Target, a cyclophilin-like protein from Cohaesibacter (possibly one domain of it): MLVIASVGTSGAKAEEGKTKAMATETRITLTIKGTVINAVLNDSKTAKDLLDRLPLTLQLQGYEFDFCGVMPEGLAYKESDATTGWKNGDIAFGPGANWFTILYGGEEQSGDSGPLVKFGRISDPLSRLDALPRSISVTLAKAD

Starting binder, 68 residues: NKLKEELERLEQRLEQLEAELAEYMEAEANGDASPENANVIAELIWHIKMVKGKIKRIEEEIEEEEQQ

Folding the sequences together gives this model.
């Protein structure tokens, strides 16, 4: 029987802001022809490596659950960050073959898939990806 | 009927991916084995596996409905 022992001490809201580091997220844009899609990167080793390379243009192919392509140069990553499964909206790196992927579907069926390093997320509605062609050229840039 | 239509779509997609994989594998066998070529082959293999998994799940749903 698991008992929830997460009942915190008093002052949770203010102390929450002071007692744990706020995740640092960096805004980026993904531009495909004239379409600009908003995303955020987390503060992982992988996210920091990608940021150092922006602006960057990648060729991606559309698949059942993602847009995916081989990067010319792989991203740095911590092995503990490479985990199975994903959530729809994840931006991830596949260290086995230097994949960059935008995962828009299939999260319910992803549980044993991977490993992938999830290092960012699409922040716009995922329906904005529906109109994209199967083969896309995506330019990644820091948001202003 | 939607499940059977989706199954047909997926089987056609699988055939397309397998043909694409065969093209890359032929290029590698003929000495066109760039490092990027091997990584594209791995990408296609992984995505073929994902499509096959989805096909299997849909086939199980169809079988379940037909047994009722």
């Amino acid at each position: 029987m698991l008992v929830i022992a997460s009942v915190g001490t008093s002052g949770a809201k203010a102390e929450e802001g002071k007692t744990k580091a706020m995740a640092t997220e960096t805004r980026i844009t993904l531009t495909i022809k004239g379409t600009v899609i908003n995303a955020v990167l987390n503060d992982s080793k992988t996210a920091k490596d990608l940021l150092d390379r922006l602006p960057l243009t990648l060729q991606l192919q559309g698949y059942e659950f993602d847009f995916c392509g081989v990067m010319p140069e792989g991203l740095a990553y911590k092995e503990s960050d490479a985990t199975t499964g994903w959530k729809n909206g994840d931006i991830a790196f596949g260290p086995g073959a230097n994949w960059f992927t935008i995962l828009y579907g299939g999260e319910e069926q992803s549980g044993d898939s991977g490993p992938l390093v999830k290092f960012g997320r699409i922040s716009d509605p995922l329906s904005r990806l529906d109109a994209l062609p199967r083969s896309i050229s995506v330019t990644l840039a820091k948001a202003d | 009927n939607k499940l059977k239509e989706e199954l047909e779509r997926l089987e056609q997609r699988l055939e397309q991916l397998e043909a694409e994989l065969a093209e890359y594998m032929e290029a590698e066998a003929n000495g066109d084995a760039s490092p990027e070529n091997a990584n594209v082959i791995a990408e296609l293999i992984w995505h073929i596996k994902m499509v096959k998994g989805k096909i299997k799940r849909i086939e199980e749903e169809i079988e379940e409905e037909e047994q009722q």

The site on the target combines strand residues Y63, D66, C68, V70, N98 and W99 with loop residues E64, F65, P72, W86, G96, A97, G106, E108, Q109, S113, G114 and R134. The binder meets it with two helices. Helix 1 lies by target Y63, E64 and R134, while helix 2 runs from target V70 past the two tryptophans to F65 and Q109.

All structures and effects on binding described here are computed predictions, not laboratory measurements. Each mutant is built on and compared with the template, the best design so far, which at first is the starting binder. Substitutions are always in the binder.

## Mutant 1

R9→E, R13→N and N39→E together are predicted to bind much more weakly. The mutant has no reliable pose, so only the old contacts are known. R9 forms a salt bridge with target E64, R13 hydrogen-bonds to the backbone of target G62, and N39 rests on target V70 and A97. A glutamate at 9 would plausibly repel its former partner.

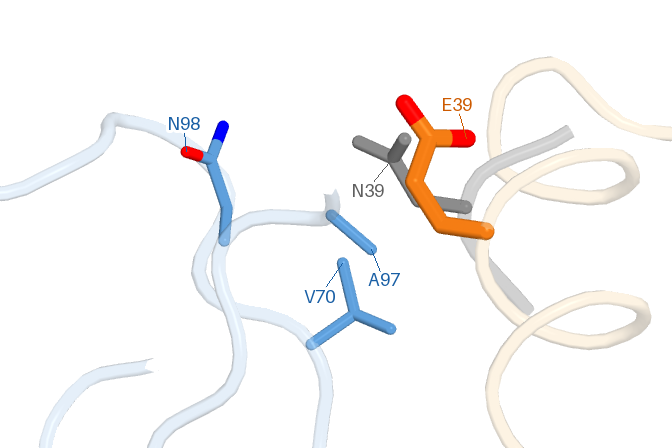
N39→E beside target V70, A97 and N98, with the old side chain gray, the new one orange and target residues blue. Throughout, dashed lines are the polar contacts of just the one model drawn; the text follows the consensus of the predictions, so the two can differ.

## Mutant 2

With W46→L and K54→Y, predicted binding is far weaker, and the binder cannot be placed with confidence. In the template, W46 lies against target W86 and W99, and K54 pairs with target E64 while touching F65. Leucine offers less surface to the tryptophans and tyrosine has no positive charge, so either could be responsible.

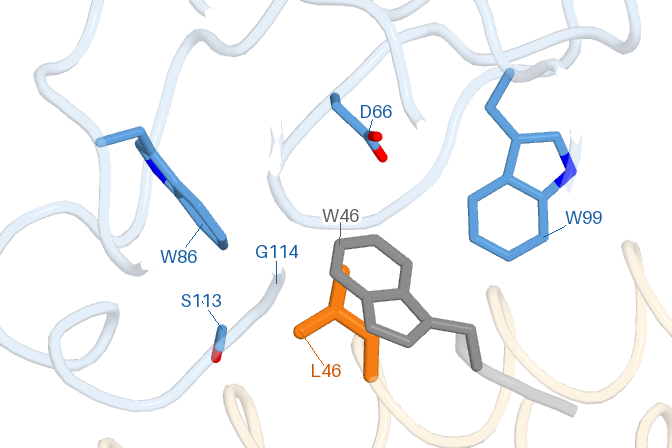
W46→L with target D66, W86, W99, S113 and G114.

## Mutant 3

The mutant carrying L10→A, E43→A and R57→Q is expected to be a much weaker binder, with no dependable pose. All three side chains shrink where they meet the target: L10 at target E64, R57 at target Q109, and E43 at target Y63, C68 and W99. Alanine also cannot keep E43's hydrogen bond to target Y63. The combined loss of surface may explain the result.

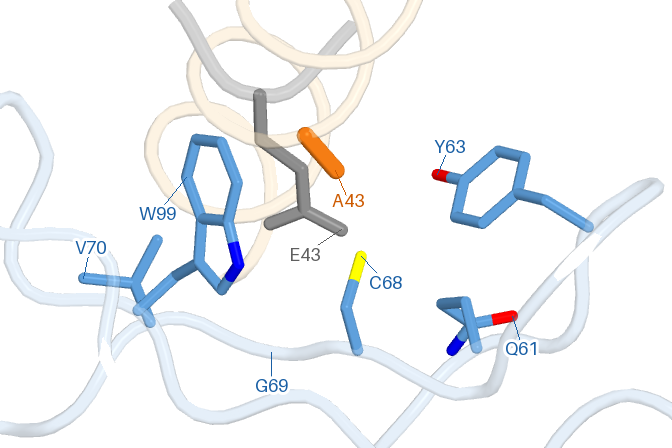
E43→A among target Q61, Y63, C68, G69, V70 and W99.

## Mutant 4

Combining L10→F, E43→S and H47→F is computed to be strongly unfavorable, and the docking becomes uncertain. H47 sits on target Y63 and C68 and hydrogen-bonds to target D66. Phenylalanine keeps a ring but cannot make that bond. Its effect is inseparable from the shorter side chain at 43 and the bulkier one beside target E64.

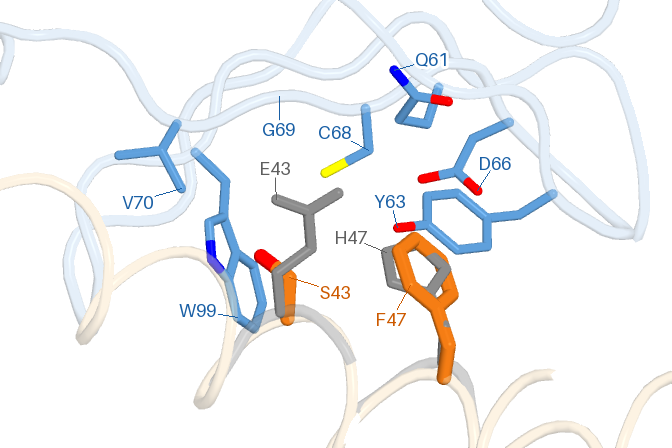
E43→S and H47→F laid onto the template's pose, near target Y63, D66, C68 and W99.

## Mutant 5

N39→E, E43→Q and W46→Y give a design predicted to bind far worse. No trustworthy complex emerges. These positions occupy successive turns of helix 2, covering the target from V70 and A97 through Y63 to W86. Even the fairly conservative changes at 43 and 46 alter hydrogen bonding and ring size, while 39 brings a charge to a nonpolar patch.

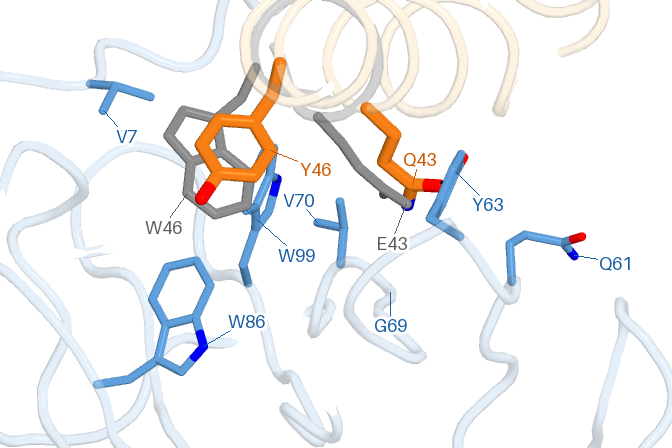
E43→Q and W46→Y near target Y63, V70, W86 and W99.

## Mutant 6

After R9→Q, E36→R and E43→D, predicted binding is much weaker and the pose is unresolved. Glutamine gives up R9's charge pairing with target E64, and aspartate may be too short to reach target Y63 as E43 does. E36 has no consistent target contact in this template, so its part is hard to judge.

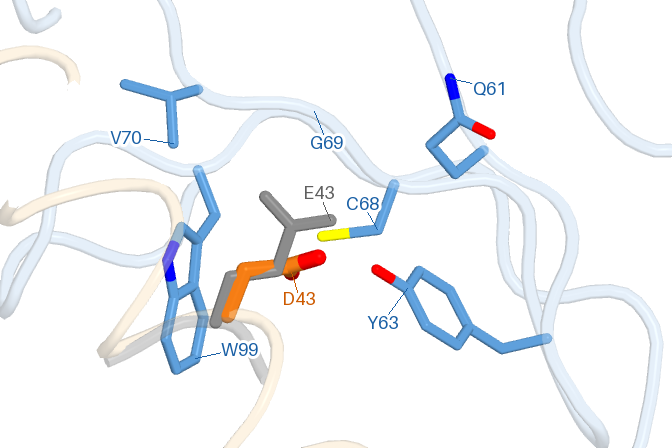
E43→D overlaid on the template's pose, near target Y63, C68, V70 and W99.

## Mutant 7

The pair R13→V and N39→S is predicted to bind more weakly. V13 makes no lasting contact, whereas R13 bonds to the backbone of target G62 and lies against target R134. S39 still touches target V70 but no longer A97. Binder M50 gains packing and a backbone hydrogen bond with target Q109, apparently too little to compensate.

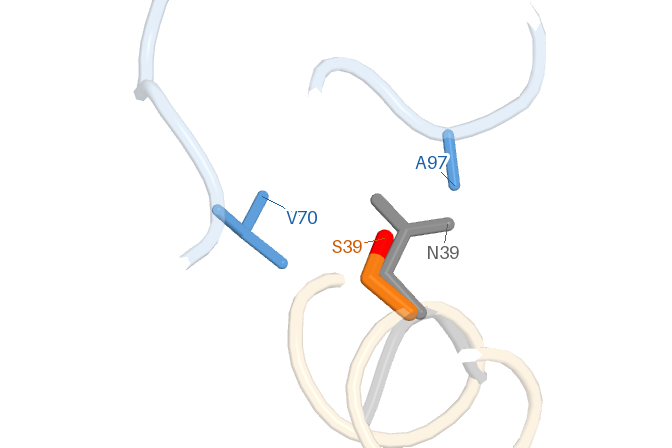
N39→S beside target V70 and A97, with the old binder laid onto the new pose.

## Mutant 8

R13→T, H47→I and K54→H are computed to be highly unfavorable as a set, leaving no credible pose. Isoleucine cannot replace H47's hydrogen bond to target D66. Histidine, shorter than lysine and mostly neutral, is a poor stand-in for K54's salt bridge with target E64. Threonine probably also falls short of R13's contacts.

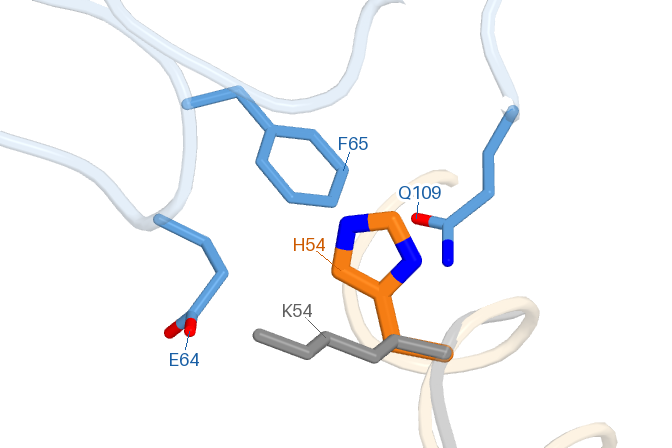
K54→H placed on the template's pose, beside target E64, F65 and Q109.

## Mutant 9

With N39→P and R57→Q, the design is expected to be a far weaker binder, and its placement is unreliable. Proline lacks a backbone NH and may distort helix 2 where N39 meets target V70 and A97. Further along, glutamine shortens and neutralizes the side chain that rests on target Q109.

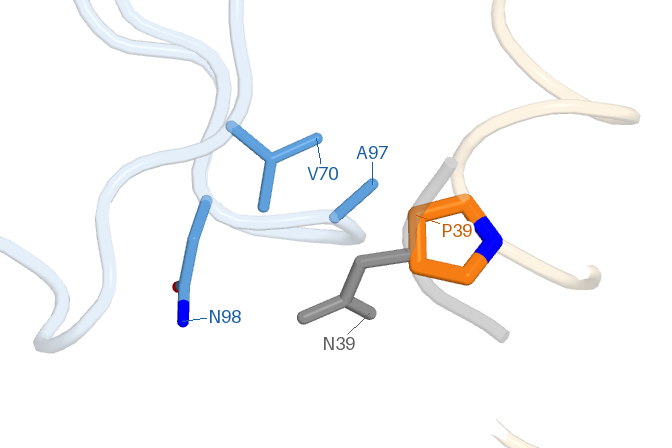
N39→P next to target V70, A97 and N98.

## Mutant 10

L17→K with A42→G is predicted to bind much worse, with no settled pose. L17 gives target Y63 a hydrophobic partner, which lysine replaces with a charged one. A42 only grazes target A97 and W99, so any harm from glycine more likely comes from loosening the helix.

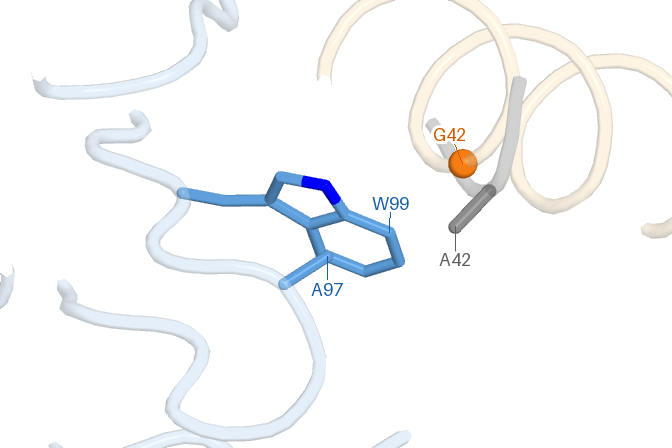
A42→G superimposed on the template's pose, by target A97 and W99.

## Mutant 11

A42→E and E59→Q yield a design predicted to bind more tightly. E42, like the alanine, only brushes target A97 and W99, and position 59 has no persistent target contact before or after. Elsewhere, binder V40 gains packing on target V70 and binder M50 loses it on target S113. These contacts do not clearly explain the gain. Both substitutions carry forward into the new template.

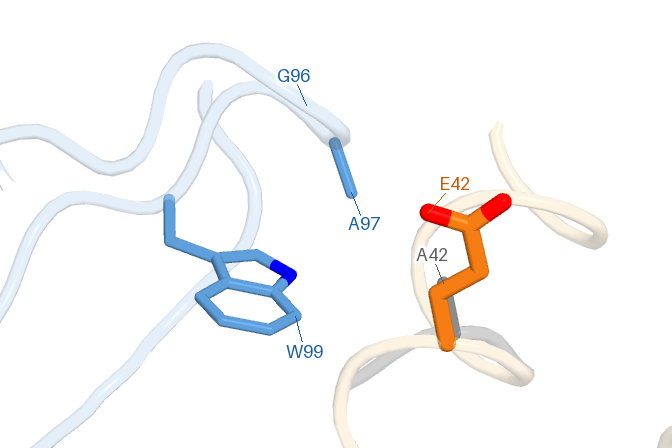
A42→E beside target G96, A97 and W99.

## Mutant 12

With R13→E, E43→V and G53→Q, predicted binding is stronger. R13 puts a positive charge next to target R134, whereas E13 forms a salt bridge with it. E13 also lies against target E64 and hydrogen-bonds to its backbone, in place of the old bond to target G62. Q53 reaches target Q109 with a hydrogen bond where glycine made no steady contact.

V43 keeps contact with target W99 but gives up target Y63 and C68. Binder E20 now hydrogen-bonds to target Y63, binder L44 leans on that ring, and binder H47 trades target C68 for W99. Glutamate at 43 is therefore dispensable in this setting. Charge matching at 13 is a plausible source of the gain, though no substitution is tested alone. All three enter the template.

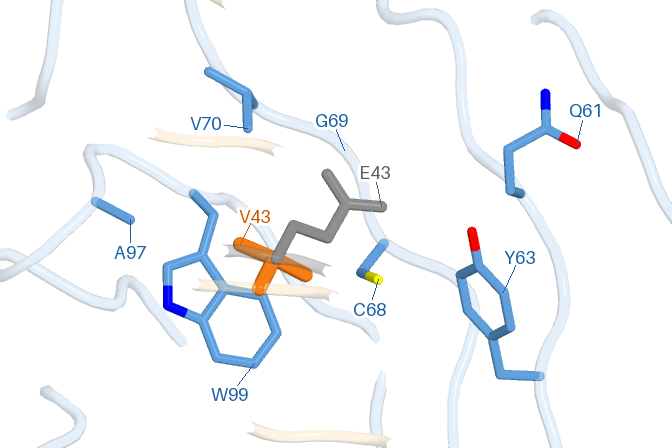
E43→V among target Y63, C68, V70, A97 and W99.

## Mutant 13

L10→R plus E36→N is expected to make a weaker binder. R10 keeps leucine's packing on target E64 and adds a salt bridge, but binder R9 and K54 both lose theirs to that residue. Binder E13 loses its pairing with target R134 and sits close to the like charge of target E64. Position 36 touches target V70 as either residue. The added arginine seems to displace an existing charge network.

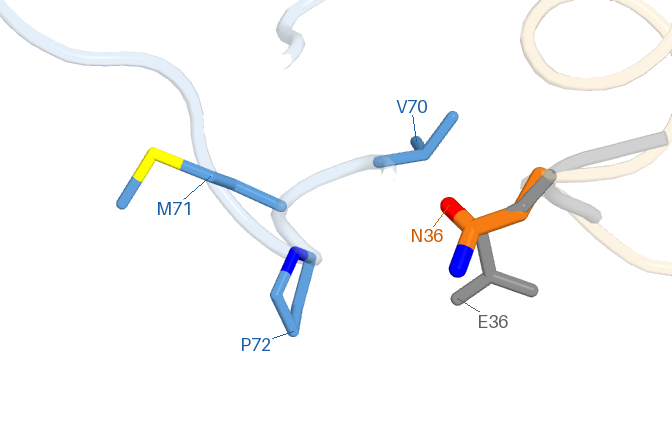
E36→N near target V70, M71 and P72.

## Mutant 14

For E20→R, E42→S and K54→H, predicted binding is far weaker. R20 keeps the hydrogen bond to target Y63 but loses E20's packing there and its salt bridge with target R134. H54 stays on target F65 without pairing with E64, and S42 has only a faint hold on target A97. Binder E13 also lets go of target E64, and binder N39 loses its bond to the backbone of target A97. The broken charge pairs are a likely cause.

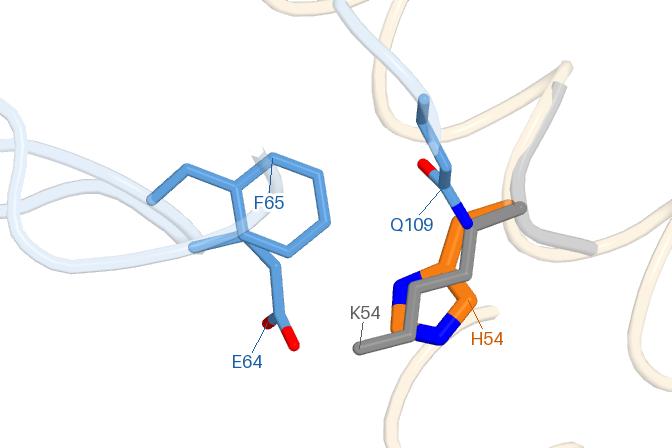
K54→H with target E64, F65 and Q109.

## Mutant 15

R9→L, L44→F and H47→F are predicted to bind much more weakly, and no convincing pose is found. The substitutions remove the groups that bond with two target acids, R9 with E64 and H47 with D66. They also put two phenyl rings where L44 and H47 meet target Y63, possibly crowding it.

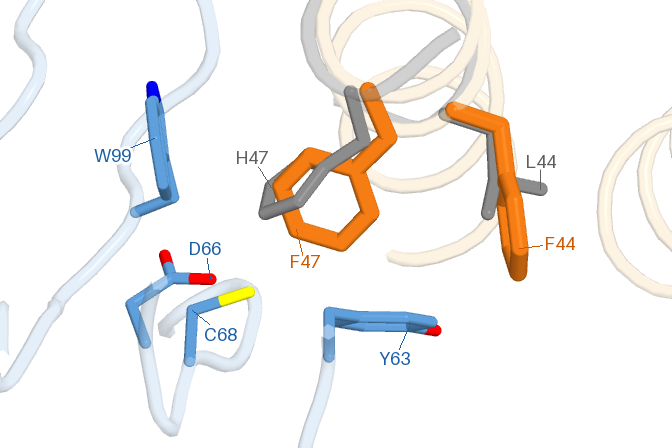
H47→F and L44→F laid onto the template's pose, near target Y63, D66, C68 and W99.

## Mutant 16

E36→L and W46→F leave predicted binding about the same. L36 retains target V70 and adds P72, while F46 retains target W86 and W99 and adds S113. A smaller aromatic ring thus appears workable at 46, at least alongside L36. The extra contacts bring no clear benefit, and the template is unchanged.

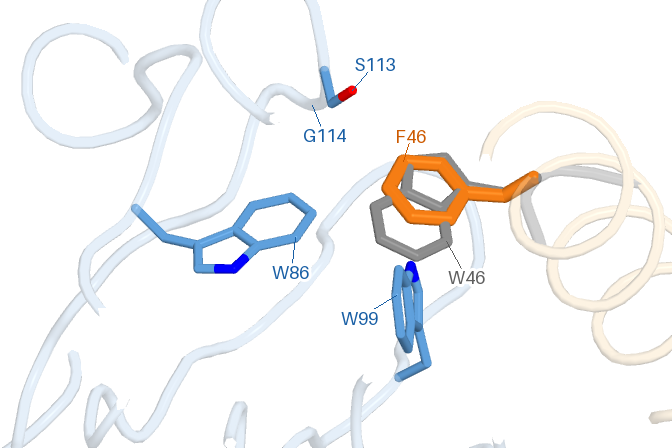
W46→F against target W86, W99, S113 and G114.

## Mutant 17

The combination of W46→R and R57→W is computed to be unfavorable. R46 hydrogen-bonds to the backbone of target G114 but abandons both target tryptophans. W57 rests on target Q109, without R57's hydrogen bond to it or salt bridge with target E108. The swap suggests that the ring is better suited to the aromatic patch and the charge to the polar loop.

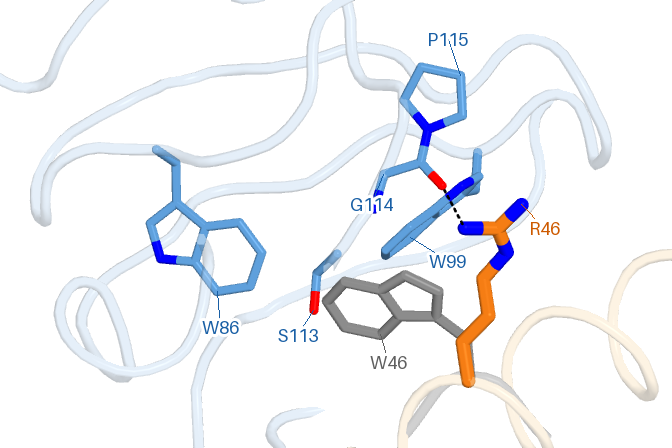
W46→R near target W86, W99, S113, G114 and P115.

## Mutant 18

A design with L10→R, N39→I and H47→K is predicted to bind far worse and has no reliable pose. Arginine at 10 may again disturb the charges around target E64. Isoleucine lacks the amide with which N39 can bond to the backbone of target A97. Lysine could in principle pair with target D66, but has no ring to fit against target Y63 and W99 as H47 does.

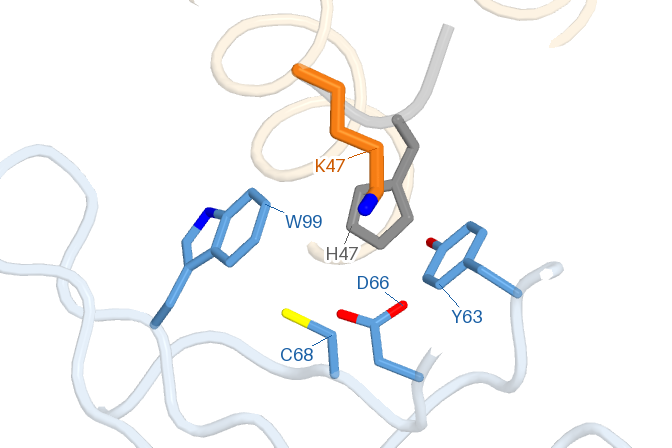
H47→K among target Y63, D66, C68 and W99.

## Mutant 19

N39→I, W46→I and K54→H are expected to give a much weaker binder, whose position on the target is uncertain. Three parts of helix 2 change at once: the polar contact with target A97, the ring on target W86 and W99, and the charge facing target E64. Their separate costs cannot be told apart.

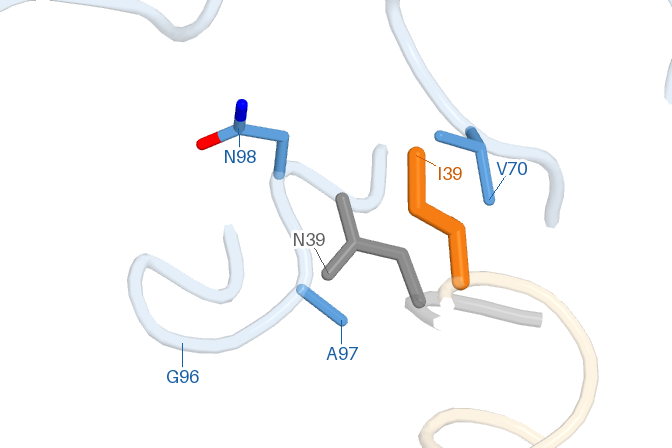
N39→I beside target V70, G96, A97 and N98.

## What the predictions favor

The best design overall is mutant 12, which carries R13→E, A42→E, E43→V, G53→Q and E59→Q. It is predicted to bind better than the starting binder, with a confidently modelled interface.

Final binder: NKLKEELERLEQELEQLEAELAEYMEAEANGDASPENANVIEVLIWHIKMVKQKIKRIQEEIEEEEQQ

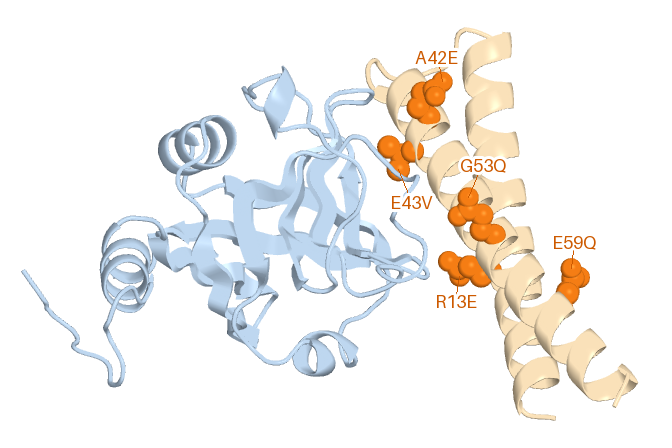
The whole final complex, with the target pale blue, the binder pale orange and side chains that differ from the start as orange spheres.

The predictions favor a compact, largely hydrophobic center. Binder position 46 suits tryptophan or phenylalanine against target W86 and W99, with V43 beside it and M50 on target F65 and W86. L17 and L44 cover target Y63. H47 offers both a ring and a hydrogen bond to target D66, and N39 both packs on target V70 and bonds to the backbone of A97.

Around this center, the favored design matches charges. R9 and K54 face target E64, E13 and E20 face target R134, and R57 faces target E108, with Q53 and R57 bonding to target Q109.

The predictions argue against stripping these charge pairs, adding another arginine at 10, putting a non-aromatic residue at 46, replacing H47 or N39, or introducing proline or glycine into helix 2. Every mutant carries several substitutions, so each preference is an inference from combinations.